# Side-chain swaps in an antibody Fv against a TfoX/Sxy family protein

A largely helical surface that mixes charged and nonpolar groups poses a double problem: a binder must cover leucines and glycines while accommodating the acids and arginines beside them. The target here was such a surface, on a TfoX/Sxy family protein from a Rhodocyclaceae bacterium. All structures and outcomes were model predictions, and experiments might show different effects on binding.

Target sequence: MSAPAPNTGPLEHLPNLGPKSAAWLAQVGIRDTATLRALGVEEALRRLLAAGMNPSLNLAYALHAGLDGRHWQSLGPEERSGLILLMDGLRAARRDAAADRAD

Starting Fv: VH: EVQLQQSGTVLARPGTSVKMSCKASGYTFRSYWMHWVKQRPGQGLEWIGSIYLYDGSTNYKQKFKGKAKLTAVTSASTAYMEVNSLTNEDSAVYYCTRTVHRYILMYWGQGTLVTVSA VL: DIQMTQTTSSLSASLGDRVTIGCRASQDISDYLNWYQQKPDGAVRLLIYYATKLYSGVPSRFSGSGSGTHFSLTISNLEQEDIGTYFCHQTMSLPSTFGSGTKLEIK

Computed backbone of the complex, before any changes:
Amino acid sequence: MSAPAPNTGPLEHLPNLGPKSAAWLAQVGIRDTATLRALGVEEALRRLLAAGMNPSLNLAYALHAGLDGRHWQSLGPEERSGLILLMDGLRAARRDAAADRAD
Amino acid sequence: EVQLQQSGTVLARPGTSVKMSCKASGYTFRSYWMHWVKQRPGQGLEWIGSIYLYDGSTNYKQKFKGKAKLTAVTSASTAYMEVNSLTNEDSAVYYCTRTVHRYILMYWGQGTLVTVSA
Amino acid sequence: DIQMTQTTSSLSASLGDRVTIGCRASQDISDYLNWYQQKPDGAVRLLIYYATKLYSGVPSRFSGSGSGTHFSLTISNLEQEDIGTYFCHQTMSLPSTFGSGTKLEIK
Repeated sequence: MSAPAPNTGPLEHLPNLGPKSAAWLAQVGIRDTATLRALGVEEALRRLLAAGMNPSLNLAYALHAGLDGRHWQSLGPEERSGLILLMDGLRAARRDAAADRAD
Repeated sequence: EVQLQQSGTVLARPGTSVKMSCKASGYTFRSYWMHWVKQRPGQGLEWIGSIYLYDGSTNYKQKFKGKAKLTAVTSASTAYMEVNSLTNEDSAVYYCTRTVHRYILMYWGQGTLVTVSA
Repeated sequence: DIQMTQTTSSLSASLGDRVTIGCRASQDISDYLNWYQQKPDGAVRLLIYYATKLYSGVPSRFSGSGSGTHFSLTISNLEQEDIGTYFCHQTMSLPSTFGSGTKLEIK
């Protein structure tokens, strides 16, 4: 049974997040759990994509579950479907922005 | 499982106010937006506004500014909508919905029926 | 505000039919178009997002098409459970807006 998710502290202390993911988030201004909760999963992922990073669906699962103190493998089908939809939308928006930069 | 549980039917008189609730189940819903949608009988759907449950930030469709007030109790994962100065035009089913991305309304409550009659 | 037009307000069809419900936007909304189904009891669910993407758990007989200003929802092999009202919804700009709905009835 995982411990309750901390409200503050380093991102690496959340379940499912390791140093690589924490470093990516820090580069976009998300350095602790309180900031991640205030911005939410969508805005965190949007910032990573806008910064030229390529966050995976697994990272979306990790952020969502980690804020609840759960392992990402415990996510149910409805939660996973919502996060797939989220990533579809964010990637489409980034693709459209890249297409507008015709060289 | 994501569930949105709305408060029960309201019978109200013109000129009064109604406050309805929407309780979200789920541990991370405080980090997502909740939206409210109006449907008059036999009519289509109309977006009212949204609230971010974590900090209470709101957006409103212009016609509902001052008419609807969105609030939240973050620790209870509950959003509220108050509609003031009720008229017949306010008789409707009001839905709360939650999104994970912008305005794609993935999860819907069962609706709250408000009937305004003299 | 962007106006969404569903010119067909009600539609009658037989089980097994293929039906198409149209939706037009007053300006270009790219593919920022969703479809929702409202059952007779009032329950609402998401069917299609970004004009063509089928939401998880929605039967594959539902499909969406279009971009820009003209969009369609197609139901192949109509079943009794498909009775309800279908709404398009644009999310290109605020306020997001819905079409007036198309009520689908089974003969």

Heavy- and light-chain residues carry the prefixes H: and L:, and unprefixed residues belong to the target. Numbering runs sequentially along each chain. Each step was made on, and compared with, the best design up to that point, called the template.

## The heavy-chain loops

In step 1, H:Tyr54→Arg ranked better than the starting design. The tyrosine, in CDR-H2, had rested against Arg37 and Ala38, whereas the arginine formed hydrogen bonds to the backbone of Arg37, Ala38 and Leu39. Carbonyls at the end of a helix are good partners for a guanidinium group, which may explain the gain. H:Phe29 also came into contact with His64, Gly82 and Leu83. The swap entered the template.

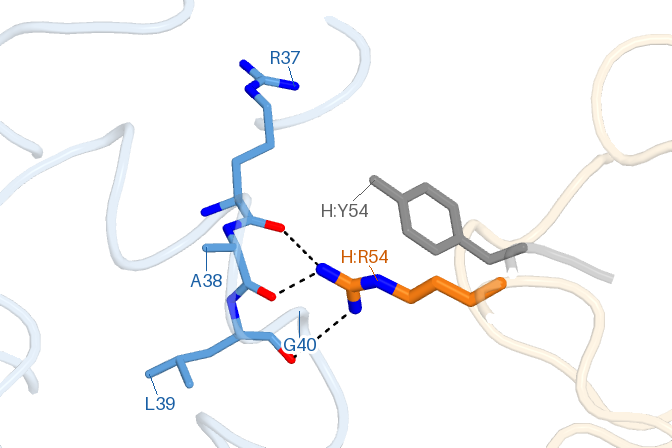
H:Tyr54→Arg beside Arg37, Ala38, Leu39 and Gly40, with the old binder laid onto the new pose; the old side chain is gray, the new one orange and target residues blue. Each close-up shows one of several predicted models, with close polar atoms joined by dashes; a bond that most other predictions lack is treated as absent in the text.

Step 2 combined H:Tyr27→Val + L:Tyr50→Ser and ranked far worse. The heavy-chain tyrosine, in CDR-H1, had lain against Glu79, and the light-chain one, in CDR-L2, had covered Gly89 and Ala92. The variant could not be placed reliably on the target. Shrinking both side chains may have removed too much contact surface, but neither could be blamed individually.

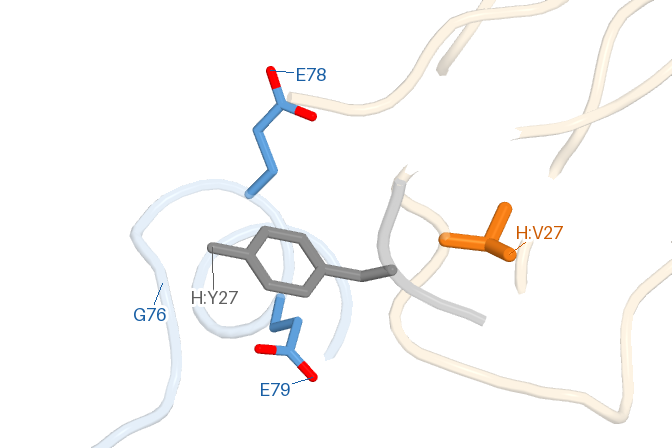
H:Tyr27→Val near Gly76, Glu78 and Glu79, with the variant laid onto the earlier design's pose.

H:His101→Gln + L:Tyr32→Val, in step 3, ranked worse. The CDR-H3 histidine had hydrogen-bonded to Glu42 and the Gly89 backbone while contacting Leu86, Gly89 and Leu90; glutamine only lay against Leu85 and Gly89. In CDR-L1, the tyrosine had touched and hydrogen-bonded to Asp96, whereas valine made no lasting contact. Either loss could have contributed, and both rings were retained.

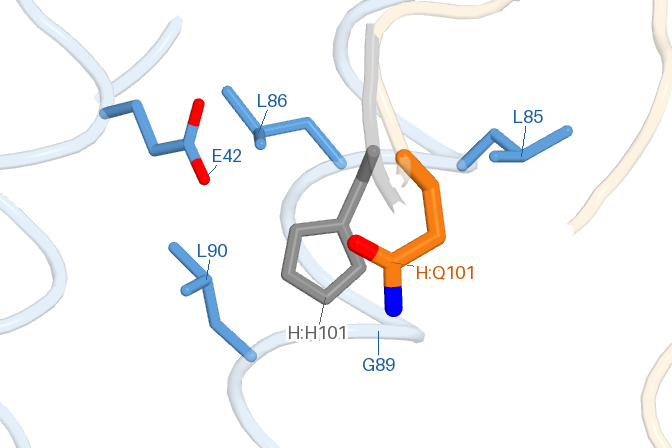
H:His101→Gln among Glu42, Leu85, Leu86, Gly89 and Leu90.

Step 4, H:Val100→Tyr, gave a design that ranked worse. This CDR-H3 valine had only grazed Glu42, Gly82, Leu85 and Leu86. The tyrosine reached His64 and Gly82, but the Fv shifted, separating H:Val2 from Glu78 and breaking a hydrogen bond between H:Arg30 and the Leu67 backbone. In this template, the larger ring apparently fitted only at the expense of other contacts.

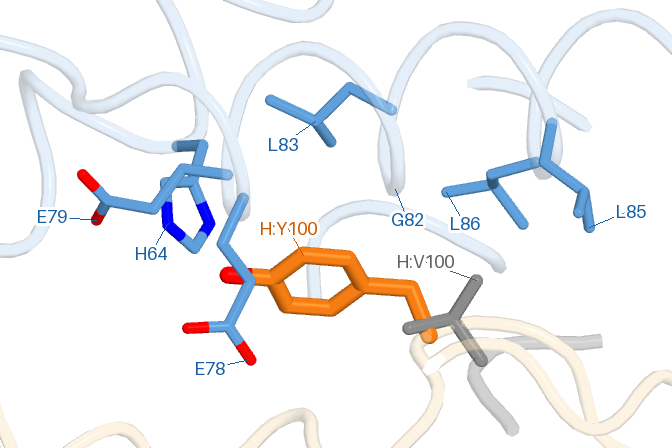
H:Val100→Tyr with His64, Glu78, Glu79, Gly82, Leu83, Leu85 and Leu86.

## The light chain along the Asp88–Asp96 stretch

L:Tyr50→Leu ranked better in step 5 and was carried forward. Leucine kept the contact with Ala92 and exchanged Gly89 for Asp88. L:Tyr32 gained a hydrogen bond to the Ala92 backbone, and H:His101 met Leu85, although it lost its bond to Glu42. A compact nonpolar side chain may have let the neighboring loops settle more comfortably against the helix.

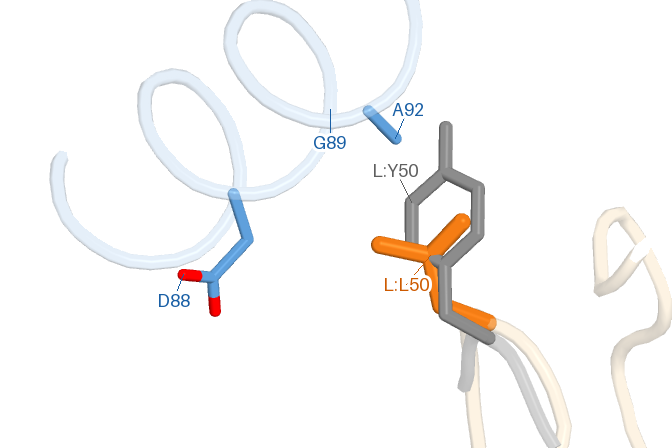
L:Tyr50→Leu opposite Asp88, Gly89 and Ala92.

With L:Ser30→Thr, step 6 ranked about level with the template. The CDR-L1 serine had hydrogen-bonded to Arg95, while threonine merely brushed Arg95 and Asp96. That bond seemed to count for little by itself, and the serine stayed.

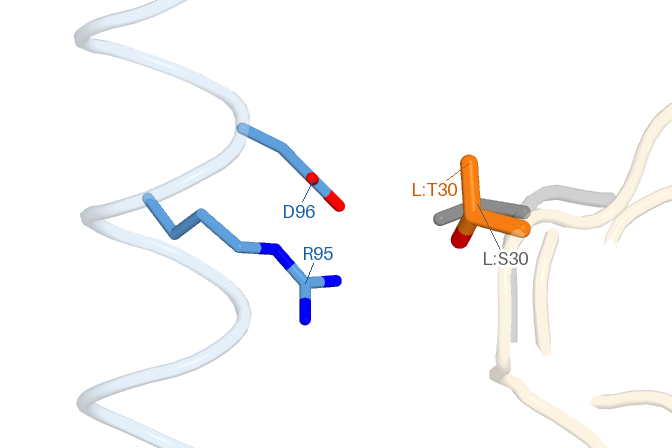
L:Ser30→Thr near Arg95 and Asp96.

## The region around His64 and Gly82

Step 7 paired H:Tyr27→Leu + H:Val100→Tyr, and the result ranked better. In the template, H:Tyr27 had by then formed hydrogen bonds with His64, Asp68, Arg70 and Glu79; leucine retained only a contact with Glu79. Where H:Val100 had touched Gly82, the new tyrosine lay against His64, Glu79, Gly82 and Leu83 and hydrogen-bonded to His64. H:Thr28 gained a bond to Asp68, and H:Trp33 and the H:Arg102 backbone gained bonds to Glu42.

The contrast with step 4 suggested that tyrosines at H:27 and H:100 competed for the space near His64, so that shrinking one made room for the other. L:Leu50 had also arrived in the meantime, however, and could have helped. Both swaps joined the template.

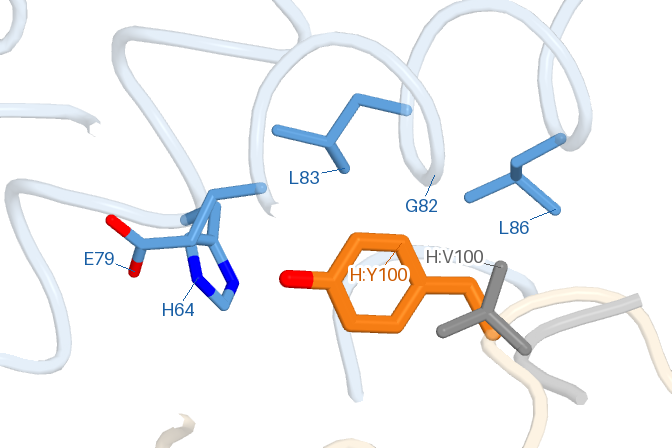
H:Val100→Tyr with His64, Glu79, Gly82, Leu83 and Leu86.

In step 8, H:Tyr100→Leu + H:Arg102→Tyr ranked far worse. Leucine still touched Gly82 and Leu83 but gave up His64 and Glu79. At H:102, the backbone hydrogen bond to Glu42 gave way to a marginal contact, and H:Trp33 lost its bond to the same acid. Weakening the hold on His64 and Glu42 together plausibly caused the drop, though the two swaps' shares were unresolved.

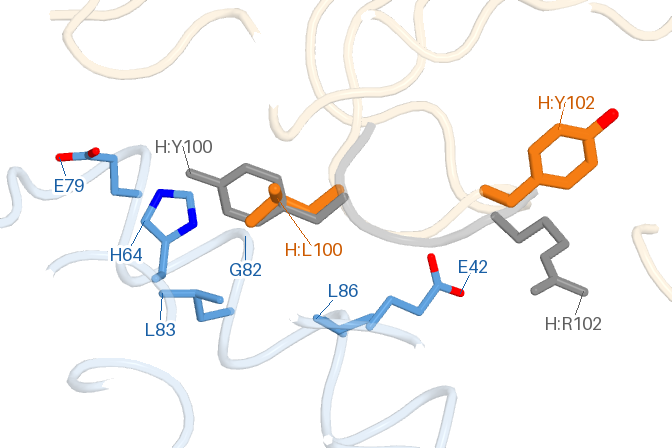
H:Tyr100→Leu + H:Arg102→Tyr with Glu42, His64, Glu79, Gly82, Leu83 and Leu86.

The design from step 9, H:Trp33→Gln + L:Asp31→Arg, ranked worse. The CDR-H1 tryptophan had hydrogen-bonded to Glu42, whereas glutamine found no consistent partner. The CDR-L1 aspartate had formed a salt bridge with Arg95 while lying near Asp96; arginine bridged to Asp96 and lay near Arg95, so attraction and repulsion simply changed places. H:His101 regained Glu42, but the bonds from H:Arg102 to Glu42, L:Ser30 to Arg95 and L:Tyr32 to Ala92 disappeared, perhaps outweighing that gain.

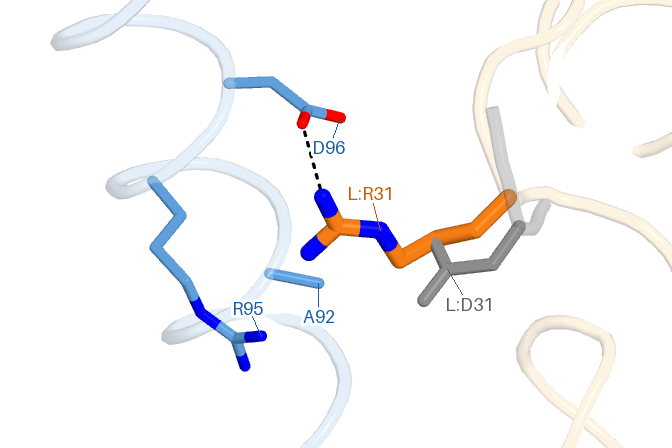
L:Asp31→Arg beside Ala92, Arg95 and Asp96.

H:Tyr100→Val + H:Met106→Arg ranked worse in step 10. Valine touched Gly82 and Leu86 but no longer reached His64, Glu79 or Leu83. The CDR-H3 methionine had covered Gly82 and Leu85; arginine kept Leu85 and added a salt bridge to Glu78 and hydrogen bonds to Ser81 and the Glu78 backbone. The Fv shifted, however, and H:Val2 left Glu78. The new polar contacts apparently did not make up for the missing ring and altered pose, and the template was unchanged.

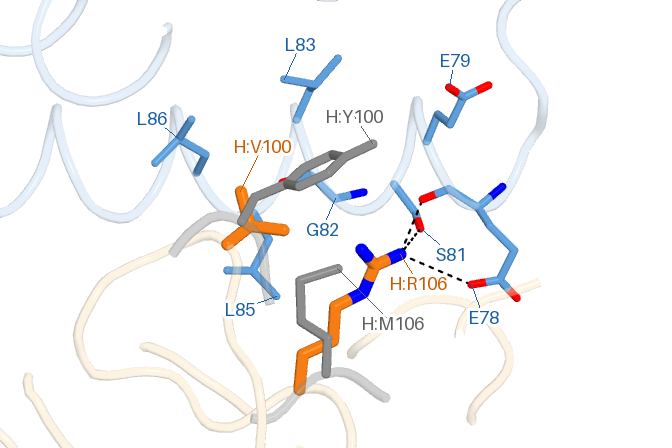
H:Tyr100→Val + H:Met106→Arg with Glu78, Glu79, Ser81, Gly82, Leu83, Leu85 and Leu86.

## The loops flanking CDR-H3

Step 11, H:Ser31→Asp + L:Leu50→Lys, ranked far worse. The CDR-H1 serine had made only glancing contact with His64, and the leucine had sat against Asp88 and Ala92. No dependable pose emerged for the variant, so there were no new contacts to interpret. Both swaps put a charge at the interface, where shedding water is costly, and either might have been responsible.

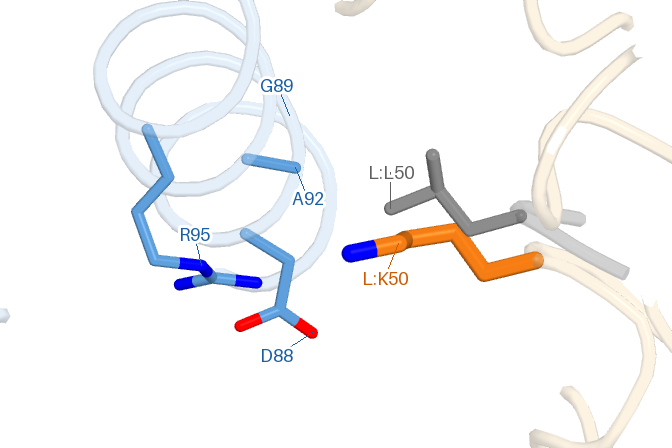
L:Leu50→Lys near Asp88, Gly89, Ala92 and Arg95.

For step 12, H:Leu27→Arg + H:Arg54→Trp ranked better and became the template. At H:27, contact moved from Glu79 to Arg70, despite the like charges. At H:54, tryptophan gave up the arginine's hydrogen bond to the Arg37 backbone and lay against Arg37 and Ala38. H:Tyr52 gained a bond to the Gly40 backbone, while H:Thr28 lost its bond to Asp68 and H:Trp33 its bond to Glu42. The broad indole may have covered the helix end well, but the contacts did not clearly explain the improvement, and neither swap was tested alone.

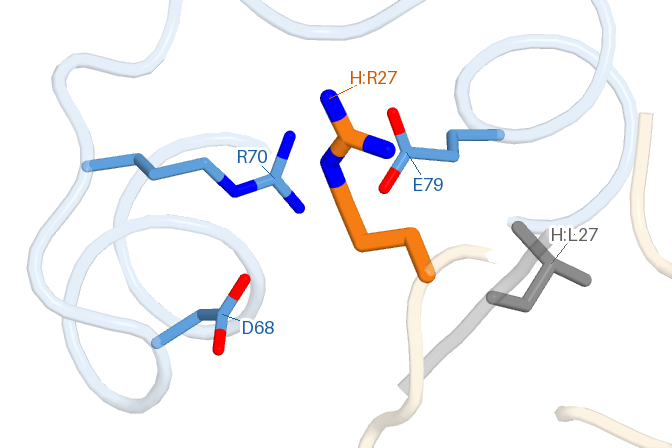
H:Leu27→Arg near Asp68, Arg70 and Glu79.

L:Tyr32→Phe, in step 13, left the ranking essentially unchanged and was not adopted. The tyrosine had touched Ala92 and hydrogen-bonded to its backbone and to Asp96. Phenylalanine lacked those bonds but lay against Ala92, Ala93 and Asp96, suggesting that wider ring contact could substitute for the hydroxyl.

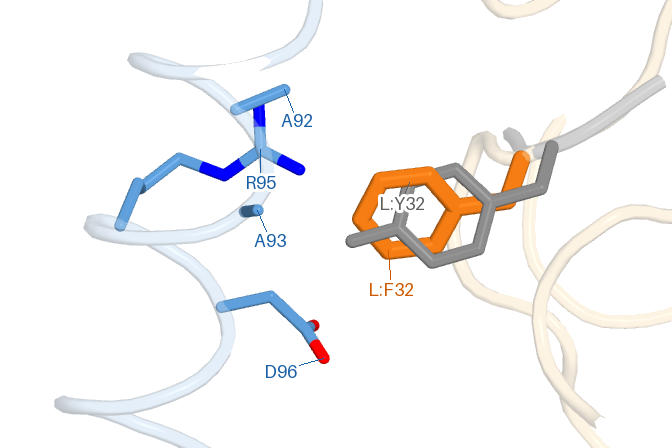
L:Tyr32→Phe against Ala92, Ala93, Arg95 and Asp96.

In step 14, L:Ser30→Gln ranked worse. The serine was by then hydrogen-bonded to both Arg95 and Asp96, whereas glutamine scarcely met Asp96, and L:Tyr32 lost its packing against Ala92. Since threonine had been tolerated in an earlier template, the longer side chain and its effect on this neighbor may have mattered more than the lost bonds.

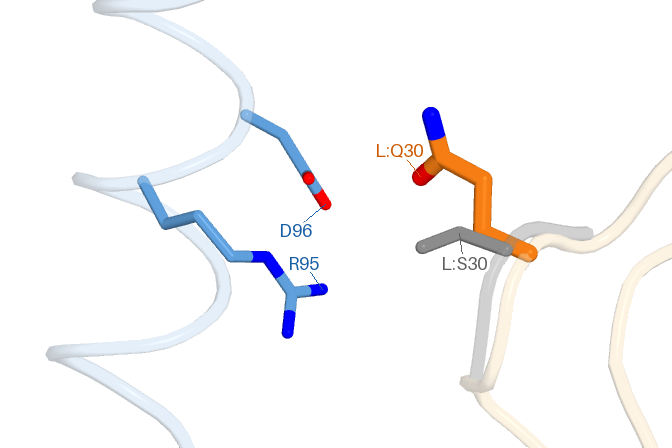
L:Ser30→Gln beside Arg95 and Asp96.

Step 15 introduced L:Leu50→Arg, which ranked far worse. Arginine preserved the contacts with Asp88 and Ala92 and added a salt bridge to Asp88, but it also brought positive charge close to Arg95. Across the interface, H:Tyr32 lost Val41 and His64, although H:Trp33 and H:Trp54 gained hydrogen bonds. Repulsion and a disturbed fit probably outweighed the salt bridge. This single swap also made the lysine of step 11 a plausible contributor to that result.

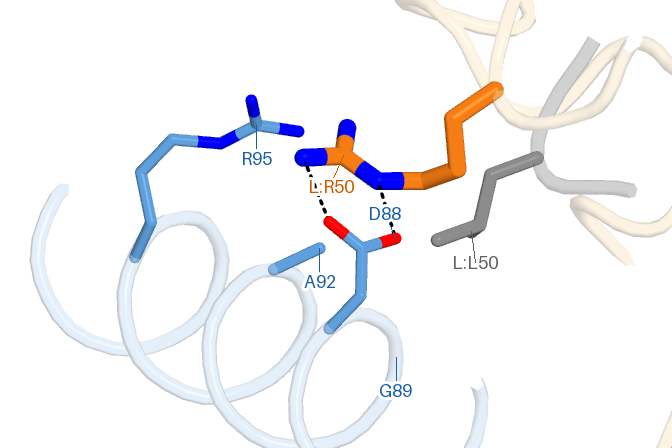
L:Leu50→Arg with Asp88, Gly89, Ala92 and Arg95.

## The interface as a whole

The best design came from step 12 and carried H:Tyr27→Arg + H:Tyr54→Trp + H:Val100→Tyr + L:Tyr50→Leu relative to the start. It ranked far better than the starting Fv, and its interface was predicted with confidence.

Its sequences were: VH: EVQLQQSGTVLARPGTSVKMSCKASGRTFRSYWMHWVKQRPGQGLEWIGSIYLWDGSTNYKQKFKGKAKLTAVTSASTAYMEVNSLTNEDSAVYYCTRTYHRYILMYWGQGTLVTVSA VL: DIQMTQTTSSLSASLGDRVTIGCRASQDISDYLNWYQQKPDGAVRLLIYLATKLYSGVPSRFSGSGSGTHFSLTISNLEQEDIGTYFCHQTMSLPSTFGSGTKLEIK

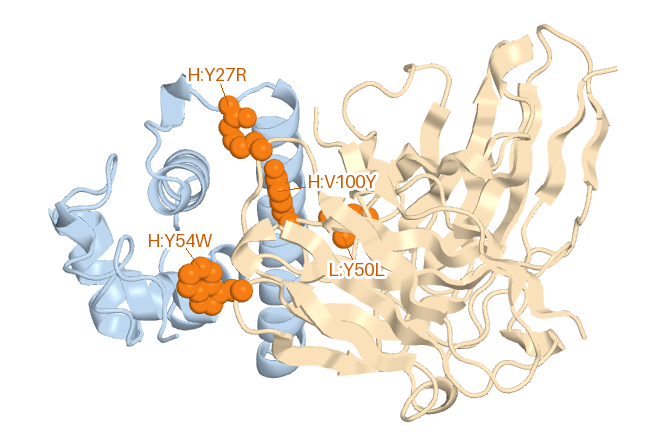
The whole final complex, with the target pale blue, the binder pale orange and side chains that differ from the start shown as orange spheres.

At the center of the site, the predictions favored tyrosine at H:100, spanning His64, Glu79, Gly82, Leu83 and Leu86, when H:27 was leucine or arginine rather than another tyrosine. H:His101, H:Ile104, H:Met106, L:Tyr49 and L:Tyr55 covered the helix around Leu85, while H:Tyr32 held Val41 and His64 and the H:Arg102 backbone bonded to Glu42. These contacts appeared worth preserving, although none was tested in isolation.

Toward the edges, the predictions favored a large side chain at H:54 over the Arg37–Ala38 helix end, either arginine or, alongside H:Arg27, tryptophan. They also favored leucine at L:50, a small hydroxyl-bearing residue at L:30 and an aromatic ring at L:32. They disfavored positive charge at L:50, glutamine at L:30, and paired swaps that removed the established H:100 ring. A new salt bridge was no assurance of better predicted binding: the variants that gained one also lost contacts elsewhere and ranked worse.